The target is COBW domain-containing protein 2 from Ecdysozoa, possibly a single domain of it: MGDSDDDCPQLVSSATLTTEDAPSLPSKEGGARSGKVPVSIITGQLGSGKSTLLNYILTEEHSKKIAVILNEFGEGNVEEKSLNVGKEGALYEEWMELRNGCLCCSTKDNGVRAIETLMEKKGKFDYILLETTGLADPSPIASIFWMDDELGSDLYLDSIITLFDGKYGLSALEKQDSSEKVFIKQIACADVILLNKVDLLAGPSEQERVQGQLQAINGSSRIIPTSRGKVDLDLILDLNAYSDFSSVSLPSKLSELPTNPDHLKDISTVTLRYPKAVELKKVELFLQYLLWEKKRLTAQEGMEVWRVKGLITLDDDDSKKVIIQGVHDTYDTYPTNTDTQSESPSLLVIIGKHLVMDELQSAFNRILESS

The starting design is a 66-residue minibinder: MIKKVEFLDDLDKETREVKAETTDDDGEVYTDKFSESLVKMMYKVRGDLKNALKDVTKLKGKTIIF

Modelled complex:
């Protein structure tokens, strides 16, 4: 054990004591993603702490060479975008190299052009962070990593990280206007929620209440309390959220999830299970009904699907497991070679509105069992 | 199951949706709206189009057959 007590503390691990099960690492390398650069999407409401987190990453010493795409426009709140990244900030689509080896660029759009120009600098970065505006639905940009063959050959989506203002974030959800729908989707699409500003909360019971409401919307995300924008980068980078199913809610305590307030009551997370190996084509048929022809699955009007995650056990021998990822109405499937549990059931996690568990599970079973 | 999709309009620049006429396996025809991302996914599932068309703004009169 000699120098093992010198486990390199994360850069700013002083504030985050979120887990007791530290040995559970999501570190298995997926076969199809070898050699690709991970991308994380940073989203969250204005004022949630995105600028503070990103400024910390761009100015502090750490082991990764990170390329950061900042979104300076779209909403008009320039003062929250006044990051001090070196001299006077980045120009449009012009990449700047910073003292810690990170690259930085600003953009007025969704950042795809910045990523395309960044690919001309292969080898100068190990990770990409893409900031969205505080009023942006993250779904369209998240899907480009499986809808754009050129980007998907070099890059993969590692995670969607949503910053949430622990003090005032719930108040924004109570407004019940068009911005509320975007904020709910930011929560629903998250793989990790940084519950920020917990130092402003009255105590642990208030923090538990906020976490409970977030989990009622998104039962699959990991929630990490933070304050003052400091977080251990190992907790938010290299998560493999779309290739490692350990972050998906196991069937632990679903009956204990808090109920949503009345205006959010139709929003839920459902997990479909199937105990036997299946044909991938049948799972894809179910996904296509779920995303394209919802009336074939449910009589419930107004079903919306915002996020899908799945781990499927195949009955063929080319690959034992397939990862499913989807946002909004697109999905991707890709094999994984890192399965040590050949007998685990197939899982499909669905987050959205007006989800009827019994109907969806019955339809899933019926399609998988069809001849 | 959808057998054919015929786009009735171009992609709406504000809503990012397109009106389409669909025909199912039984020959029933109905009208629906599809998002830009769903249209791109339909092209990707066919396997005929590289990059699932980065820009699908000019859809009127085009047809997808499954």

The site on the target comprises a largely helical stretch from Lys281 to Arg296, a segment from Trp146 to Asp149, and a loop and strand from His328 to Asp332. It mixes aromatic and aliphatic side chains with charged ones. All structures and outcomes described here come from computation rather than experiment. Each variant is made from the best design so far, called the template, and compared with it.

## Variant 1: Ser35 and Met42

Relative to the starting design, threonine in place of Ser35 and arginine in place of Met42 weaken the predicted association. The swaps lie in the binder's third strand and first helix, respectively. Neither design can be placed reliably on the target, so contacts offer no explanation.

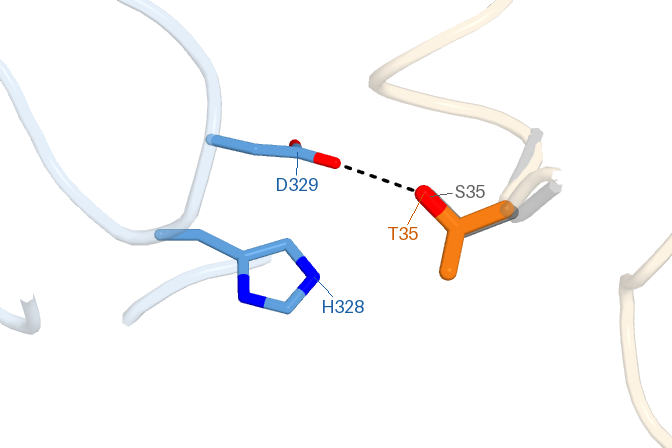
Threonine in place of Ser35 near target His328 and Asp329, with the old binder laid onto the new pose (old side chain gray, new orange, target residues blue). Only one of the repeated predictions is pictured each time, with dashes for its possible hydrogen bonds; the discussion ignores those that don't recur across predictions.

## Variant 2: Leu38 and Asn51

With tyrosine in place of Leu38 in the first helix and alanine in place of Asn51 in the second, the modelled interface is plausibly less stable. The binder's placement remains uncertain, and the effects of the swaps cannot be separated.

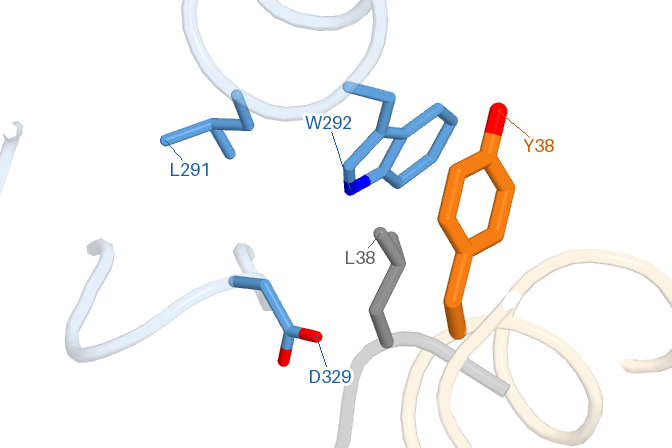
Tyrosine in place of Leu38, with target Leu291, Trp292 and Asp329.

## Variant 3: Lys40 and Lys44

With histidine in place of Lys40 and asparagine in place of Lys44, the binder is predicted to hold the target less firmly. Both swaps remove positive charge from the first helix, but there is no dependable pose to show whether that matters.

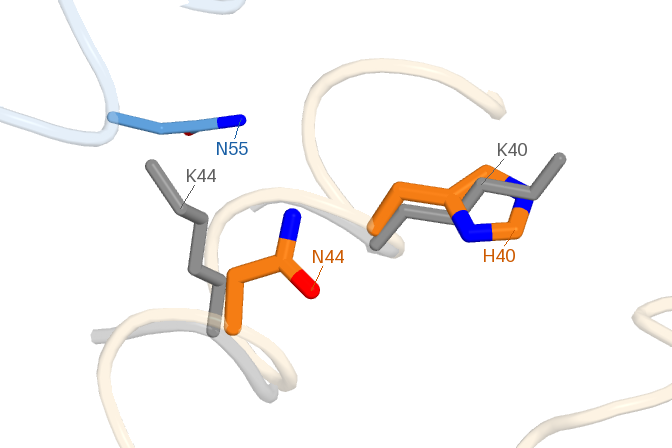
Histidine in place of Lys40 and asparagine in place of Lys44, with target Asn55 and the old binder laid onto the new pose.

## Variant 4: Leu38

Glutamate in place of Leu38 weakens the computed association. An acid replaces a hydrophobic side chain on the first helix, again without a settled binding mode to interpret. The starting design remains the template.

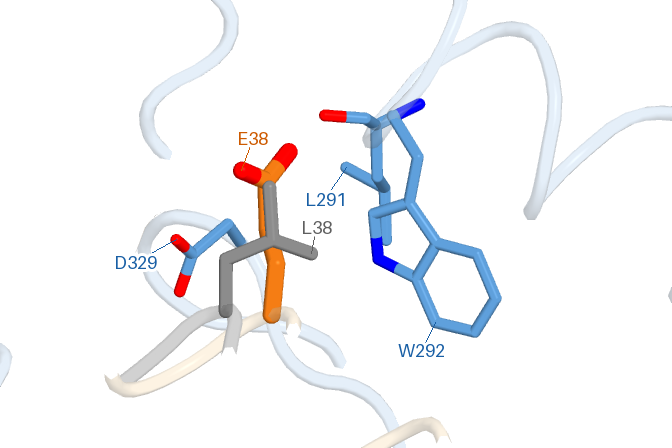
Glutamate in place of Leu38, with target Leu291, Trp292 and Asp329.

## Variant 5: Asp24

With tryptophan in place of Asp24, in the second strand, the modelled interface is plausibly more stable. The binder now takes a well-defined position, with Trp24 lying against target Tyr289, Glu293 and Arg296. The broad indole ring probably suits the aromatic ring and aliphatic stems of these residues, whereas aspartate would offer little surface and bring negative charge near Glu293. This variant becomes the template.

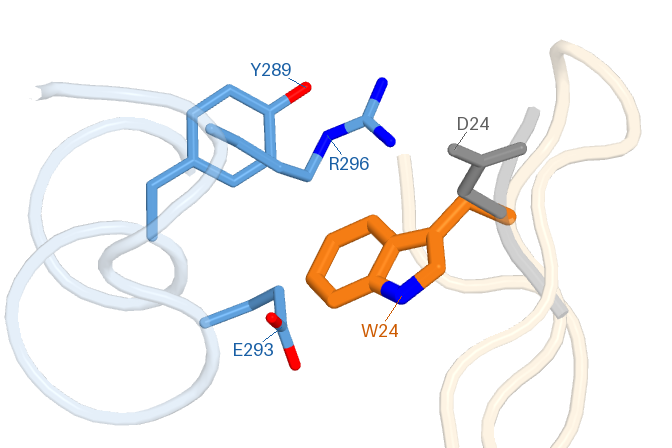
Tryptophan in place of Asp24, with target Tyr289, Glu293 and Arg296 and the old binder laid onto the new pose.

## Variant 6: Tyr30 and Met41

With phenylalanine in place of Tyr30 and glutamine in place of Met41, the binder is expected to hold the target about as firmly. In the third strand, Phe30 keeps the packing against target Glu293, Lys295 and Arg296. In the first helix, Gln41 still meets target Met147, Trp292, Thr330 and Tyr331, and adds a hydrogen bond to the Tyr331 backbone.

The pose also shifts. Binder Glu28 forms a salt bridge with target Arg296, the backbone of binder Met1 hydrogen-bonds to target Tyr289, and binder Ser37 switches its hydrogen bond from target Asp329 to Ser143. The extra polar contacts bring no clear net gain, and neither swap is kept.

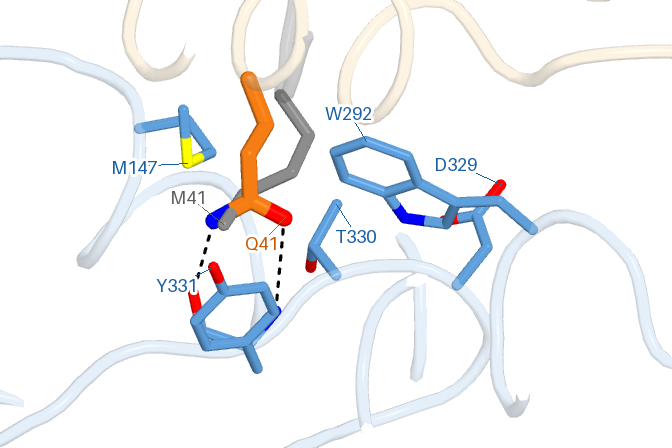
Glutamine in place of Met41, with target Met147, Trp292, Asp329, Thr330 and Tyr331.

## Variant 7: Glu28

Relative to the template, threonine in place of Glu28 weakens the predicted association. This third-strand glutamate only grazes target Arg296, yet the variant has no reliable pose. Attraction between the opposite charges may matter even without close contact.

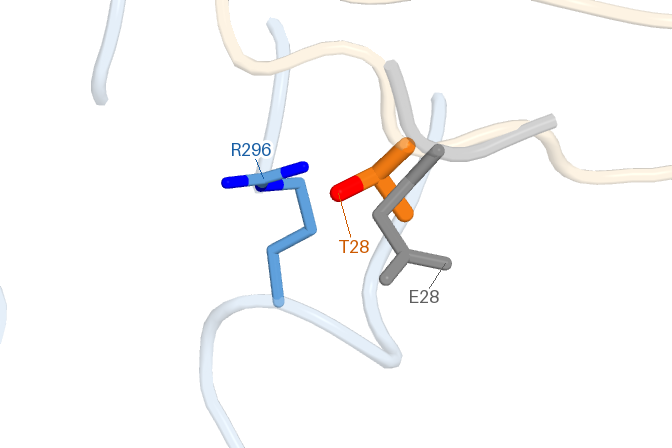
Threonine in place of Glu28, with target Arg296.

## Variant 8: Leu38

The modelled interface with proline in place of Leu38 is plausibly less stable. Leucine rests against target Trp292 and Asp329, whereas with proline the binder's position becomes uncertain. Proline lacks a backbone amide hydrogen and may distort the first helix.

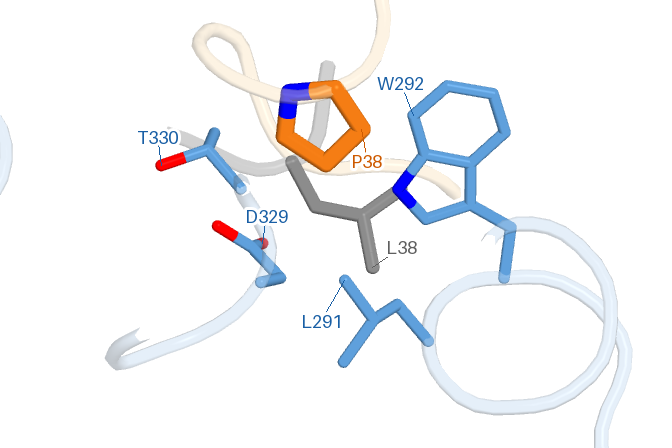
Proline in place of Leu38, with target Leu291, Trp292, Asp329 and Thr330.

## Variant 9: Phe34

With tyrosine in place of Phe34, the binder is predicted to hold the target far more firmly. The third-strand phenylalanine makes only marginal contact with target Trp292, while tyrosine hydrogen-bonds to target Glu293. The added hydroxyl is a good donor for a carboxylate and likely explains the gain in this template. Tyr34 is carried forward with Trp24.

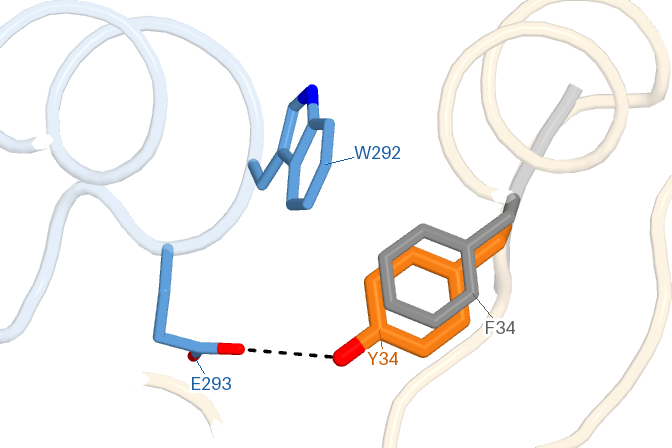
Tyrosine in place of Phe34, with target Trp292 and Glu293.

## Variant 10: Leu38

Glycine in place of Leu38 weakens the computed association. Leucine's packing against target Trp292 and Asp329 gives way to a backbone hydrogen bond with Asp329. Binder Tyr34 gains contact with Trp292, but binder Val45 loses it, and binder Tyr30 loses its hydrogen bond to target Arg296. Here the losses appear to outweigh the gains.

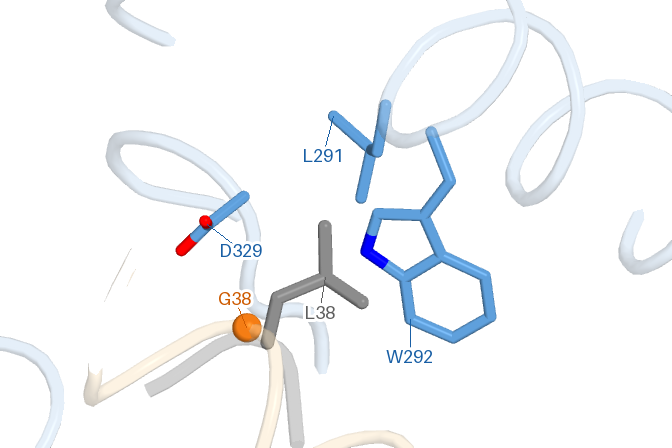
Glycine in place of Leu38, with target Leu291, Trp292 and Asp329.

## Variant 11: Lys40

With arginine in place of Lys40, the predicted interface is plausibly less stable. Both side chains are positive and only brush target Met147 from the first helix, so the contacts do not account for the decline.

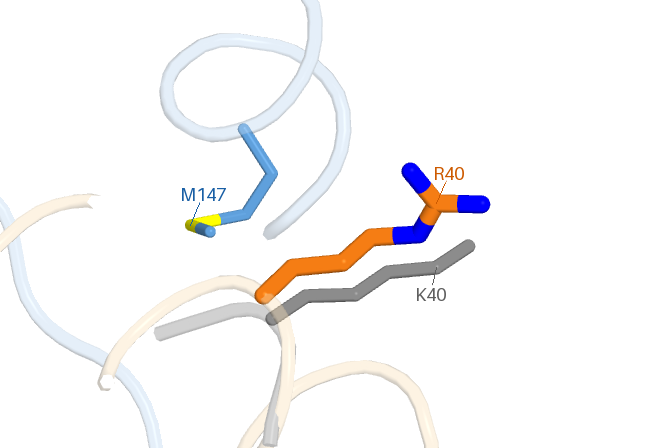
Arginine in place of Lys40, with target Met147.

## Variant 12: Asp9 and Leu38

With valine in place of Asp9 and glycine in place of Leu38, the binder is expected to hold the target more firmly. Leucine's packing is gone, and the Gly38 backbone now hydrogen-bonds to target Trp292. Binder Met1 and Ile2 settle against target Gln288, with Ile2 adding a backbone hydrogen bond. In exchange, binder Trp24 leaves target Arg296, binder Tyr30 leaves target Lys295, and binder Tyr34 loses its bond to target Glu293.

Glycine alone fares worse on the same template, so Val9 makes the difference when Gly38 is present. Loop position 9 has no lasting target contact before or after, which suggests an indirect effect, perhaps through charge or loop shape. Valine is not tested alone, and both swaps enter the template.

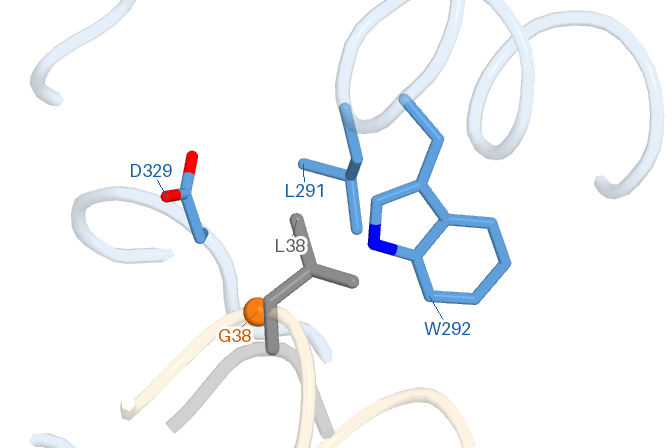
Glycine in place of Leu38, with target Leu291, Trp292 and Asp329.

## Variant 13: Leu53

Valine in place of Leu53 leaves the predicted association essentially unchanged. From the second helix, leucine lightly touches target Met147 and Asp148, and the shorter valine reaches only Met147. The lost contact seems too slight to matter, and the template keeps leucine.

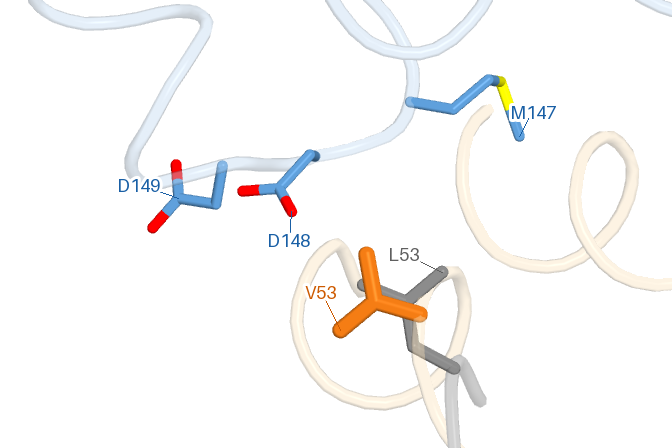
Valine in place of Leu53, with target Met147, Asp148 and Asp149.

## Variant 14: Asp26

The modelled interface with glutamine in place of Asp26 is plausibly far less stable. This loop aspartate forms a salt bridge with target Arg296 that a neutral amide cannot reproduce, and the variant no longer docks convincingly. The charge pair probably helps fix the binder's orientation.

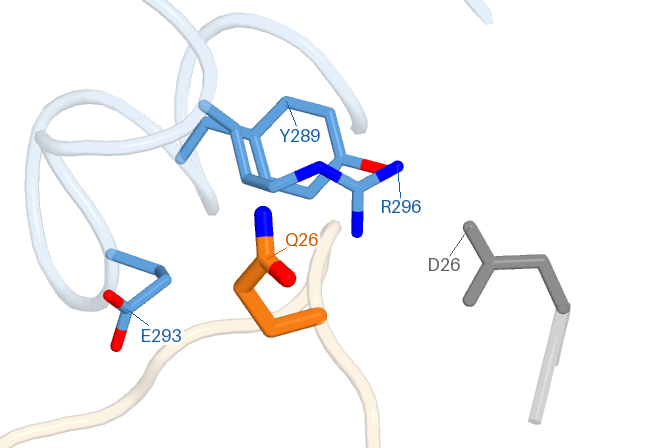
Glutamine in place of Asp26, with target Tyr289, Glu293 and Arg296 and the variant laid onto the earlier design's pose.

## Variant 15: Asp32

With lysine in place of Asp32, the binder is predicted to hold the target far less firmly. The third-strand aspartate lies near the like charge of target Glu293, so reversal looks attractive, and lysine does hydrogen-bond to the target Trp292 backbone. Binder Trp24 also regains target Arg296, and binder Ser37 and Gly38 hydrogen-bond to target Asp329.

However, binder Ile2 loses its packing and hydrogen bond with target Gln288, and Trp24 comes away from target Trp292. These losses may cost more than relieving the repulsion saves.

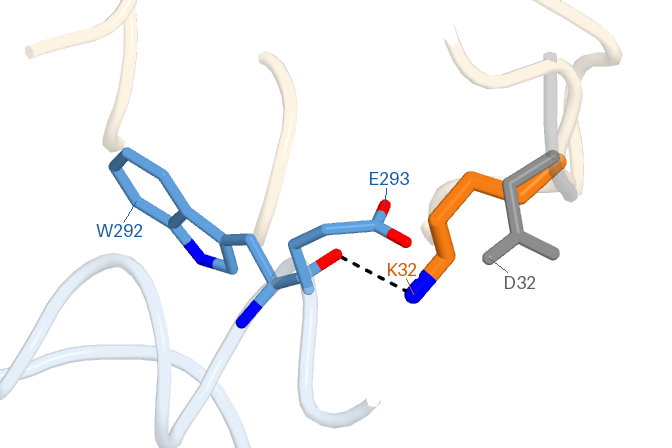
Lysine in place of Asp32, with target Trp292 and Glu293.

## Variant 16: Tyr34

Relative to the template, isoleucine in place of Tyr34 does not appreciably alter the computed association. Tyrosine lies against target Trp292 and hydrogen-bonds to its backbone, while isoleucine scarcely reaches it. New packing of binder Leu49 and Leu53 against target Asp149 and Asp148, respectively, may compensate. Tyrosine may also matter less now that its bond to target Glu293 is gone. The template retains Tyr34.

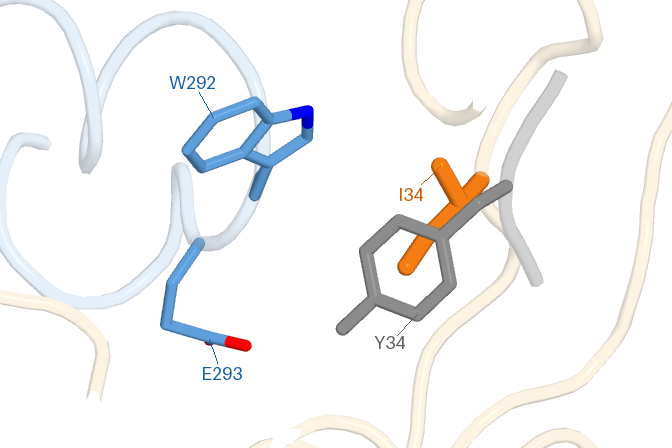
Isoleucine in place of Tyr34, with target Trp292 and Glu293.

## Variant 17: Glu28

With arginine in place of Glu28, the modelled interface is plausibly far less stable. Glutamate sits at the fringe of target Arg296, and with arginine the pose is no longer trustworthy. As with threonine, a favorable charge is probably lost, and here repulsion may add to the cost.

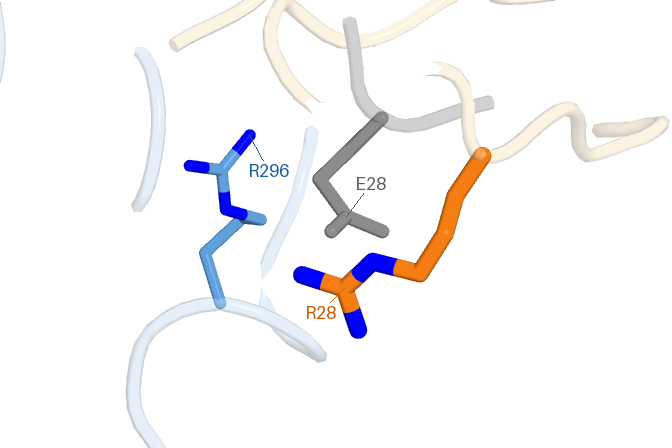
Arginine in place of Glu28, with target Arg296.

## The final design and the target's preferences

The best design overall is variant 12: MIKKVEFLVDLDKETREVKAETTWDDGEVYTDKYSESGVKMMYKVRGDLKNALKDVTKLKGKTIIF

It differs from the start by Val9, Trp24, Tyr34 and Gly38. Its interface is modelled with confidence, and its predicted association is far stronger.

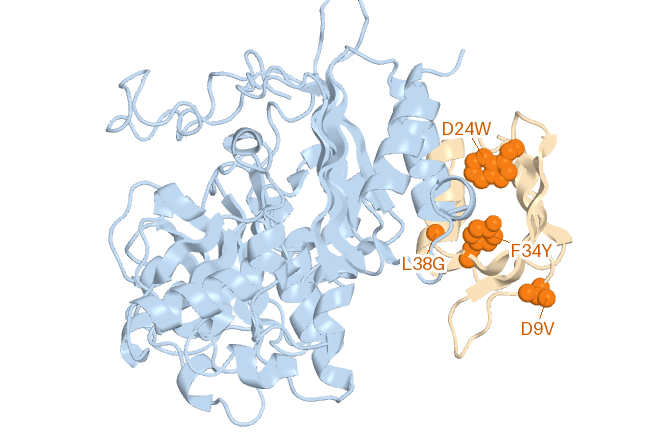
The whole final complex, with the target pale blue, the binder pale orange and side chains that differ from the start as orange spheres.

The predictions favor a binder that surrounds target Trp292 with nonpolar surface. A large aromatic residue at binder position 24 covers it together with target Leu285, Gln288, Tyr289 and Glu293. Binder Ile2, Met41, Met42 and Val45 also meet Trp292, while Met41, Lys44 and Leu49 cover target Met147, and the binder's N-terminus engages Gln288.

Near target Arg296, they favor acidic side chains at binder positions 26 and 28, alongside an aromatic ring at 30. Tyrosine is preferred to phenylalanine at 34, although the final design tolerates isoleucine there, as it does valine at 53. Glycine at 38 is favored with Val9, and otherwise leucine fares better than each replacement tried. The swaps predicted to be most worth avoiding are those that remove the negative charge at 26 or 28, or introduce lysine at 32, followed by proline at 38 and arginine at 40.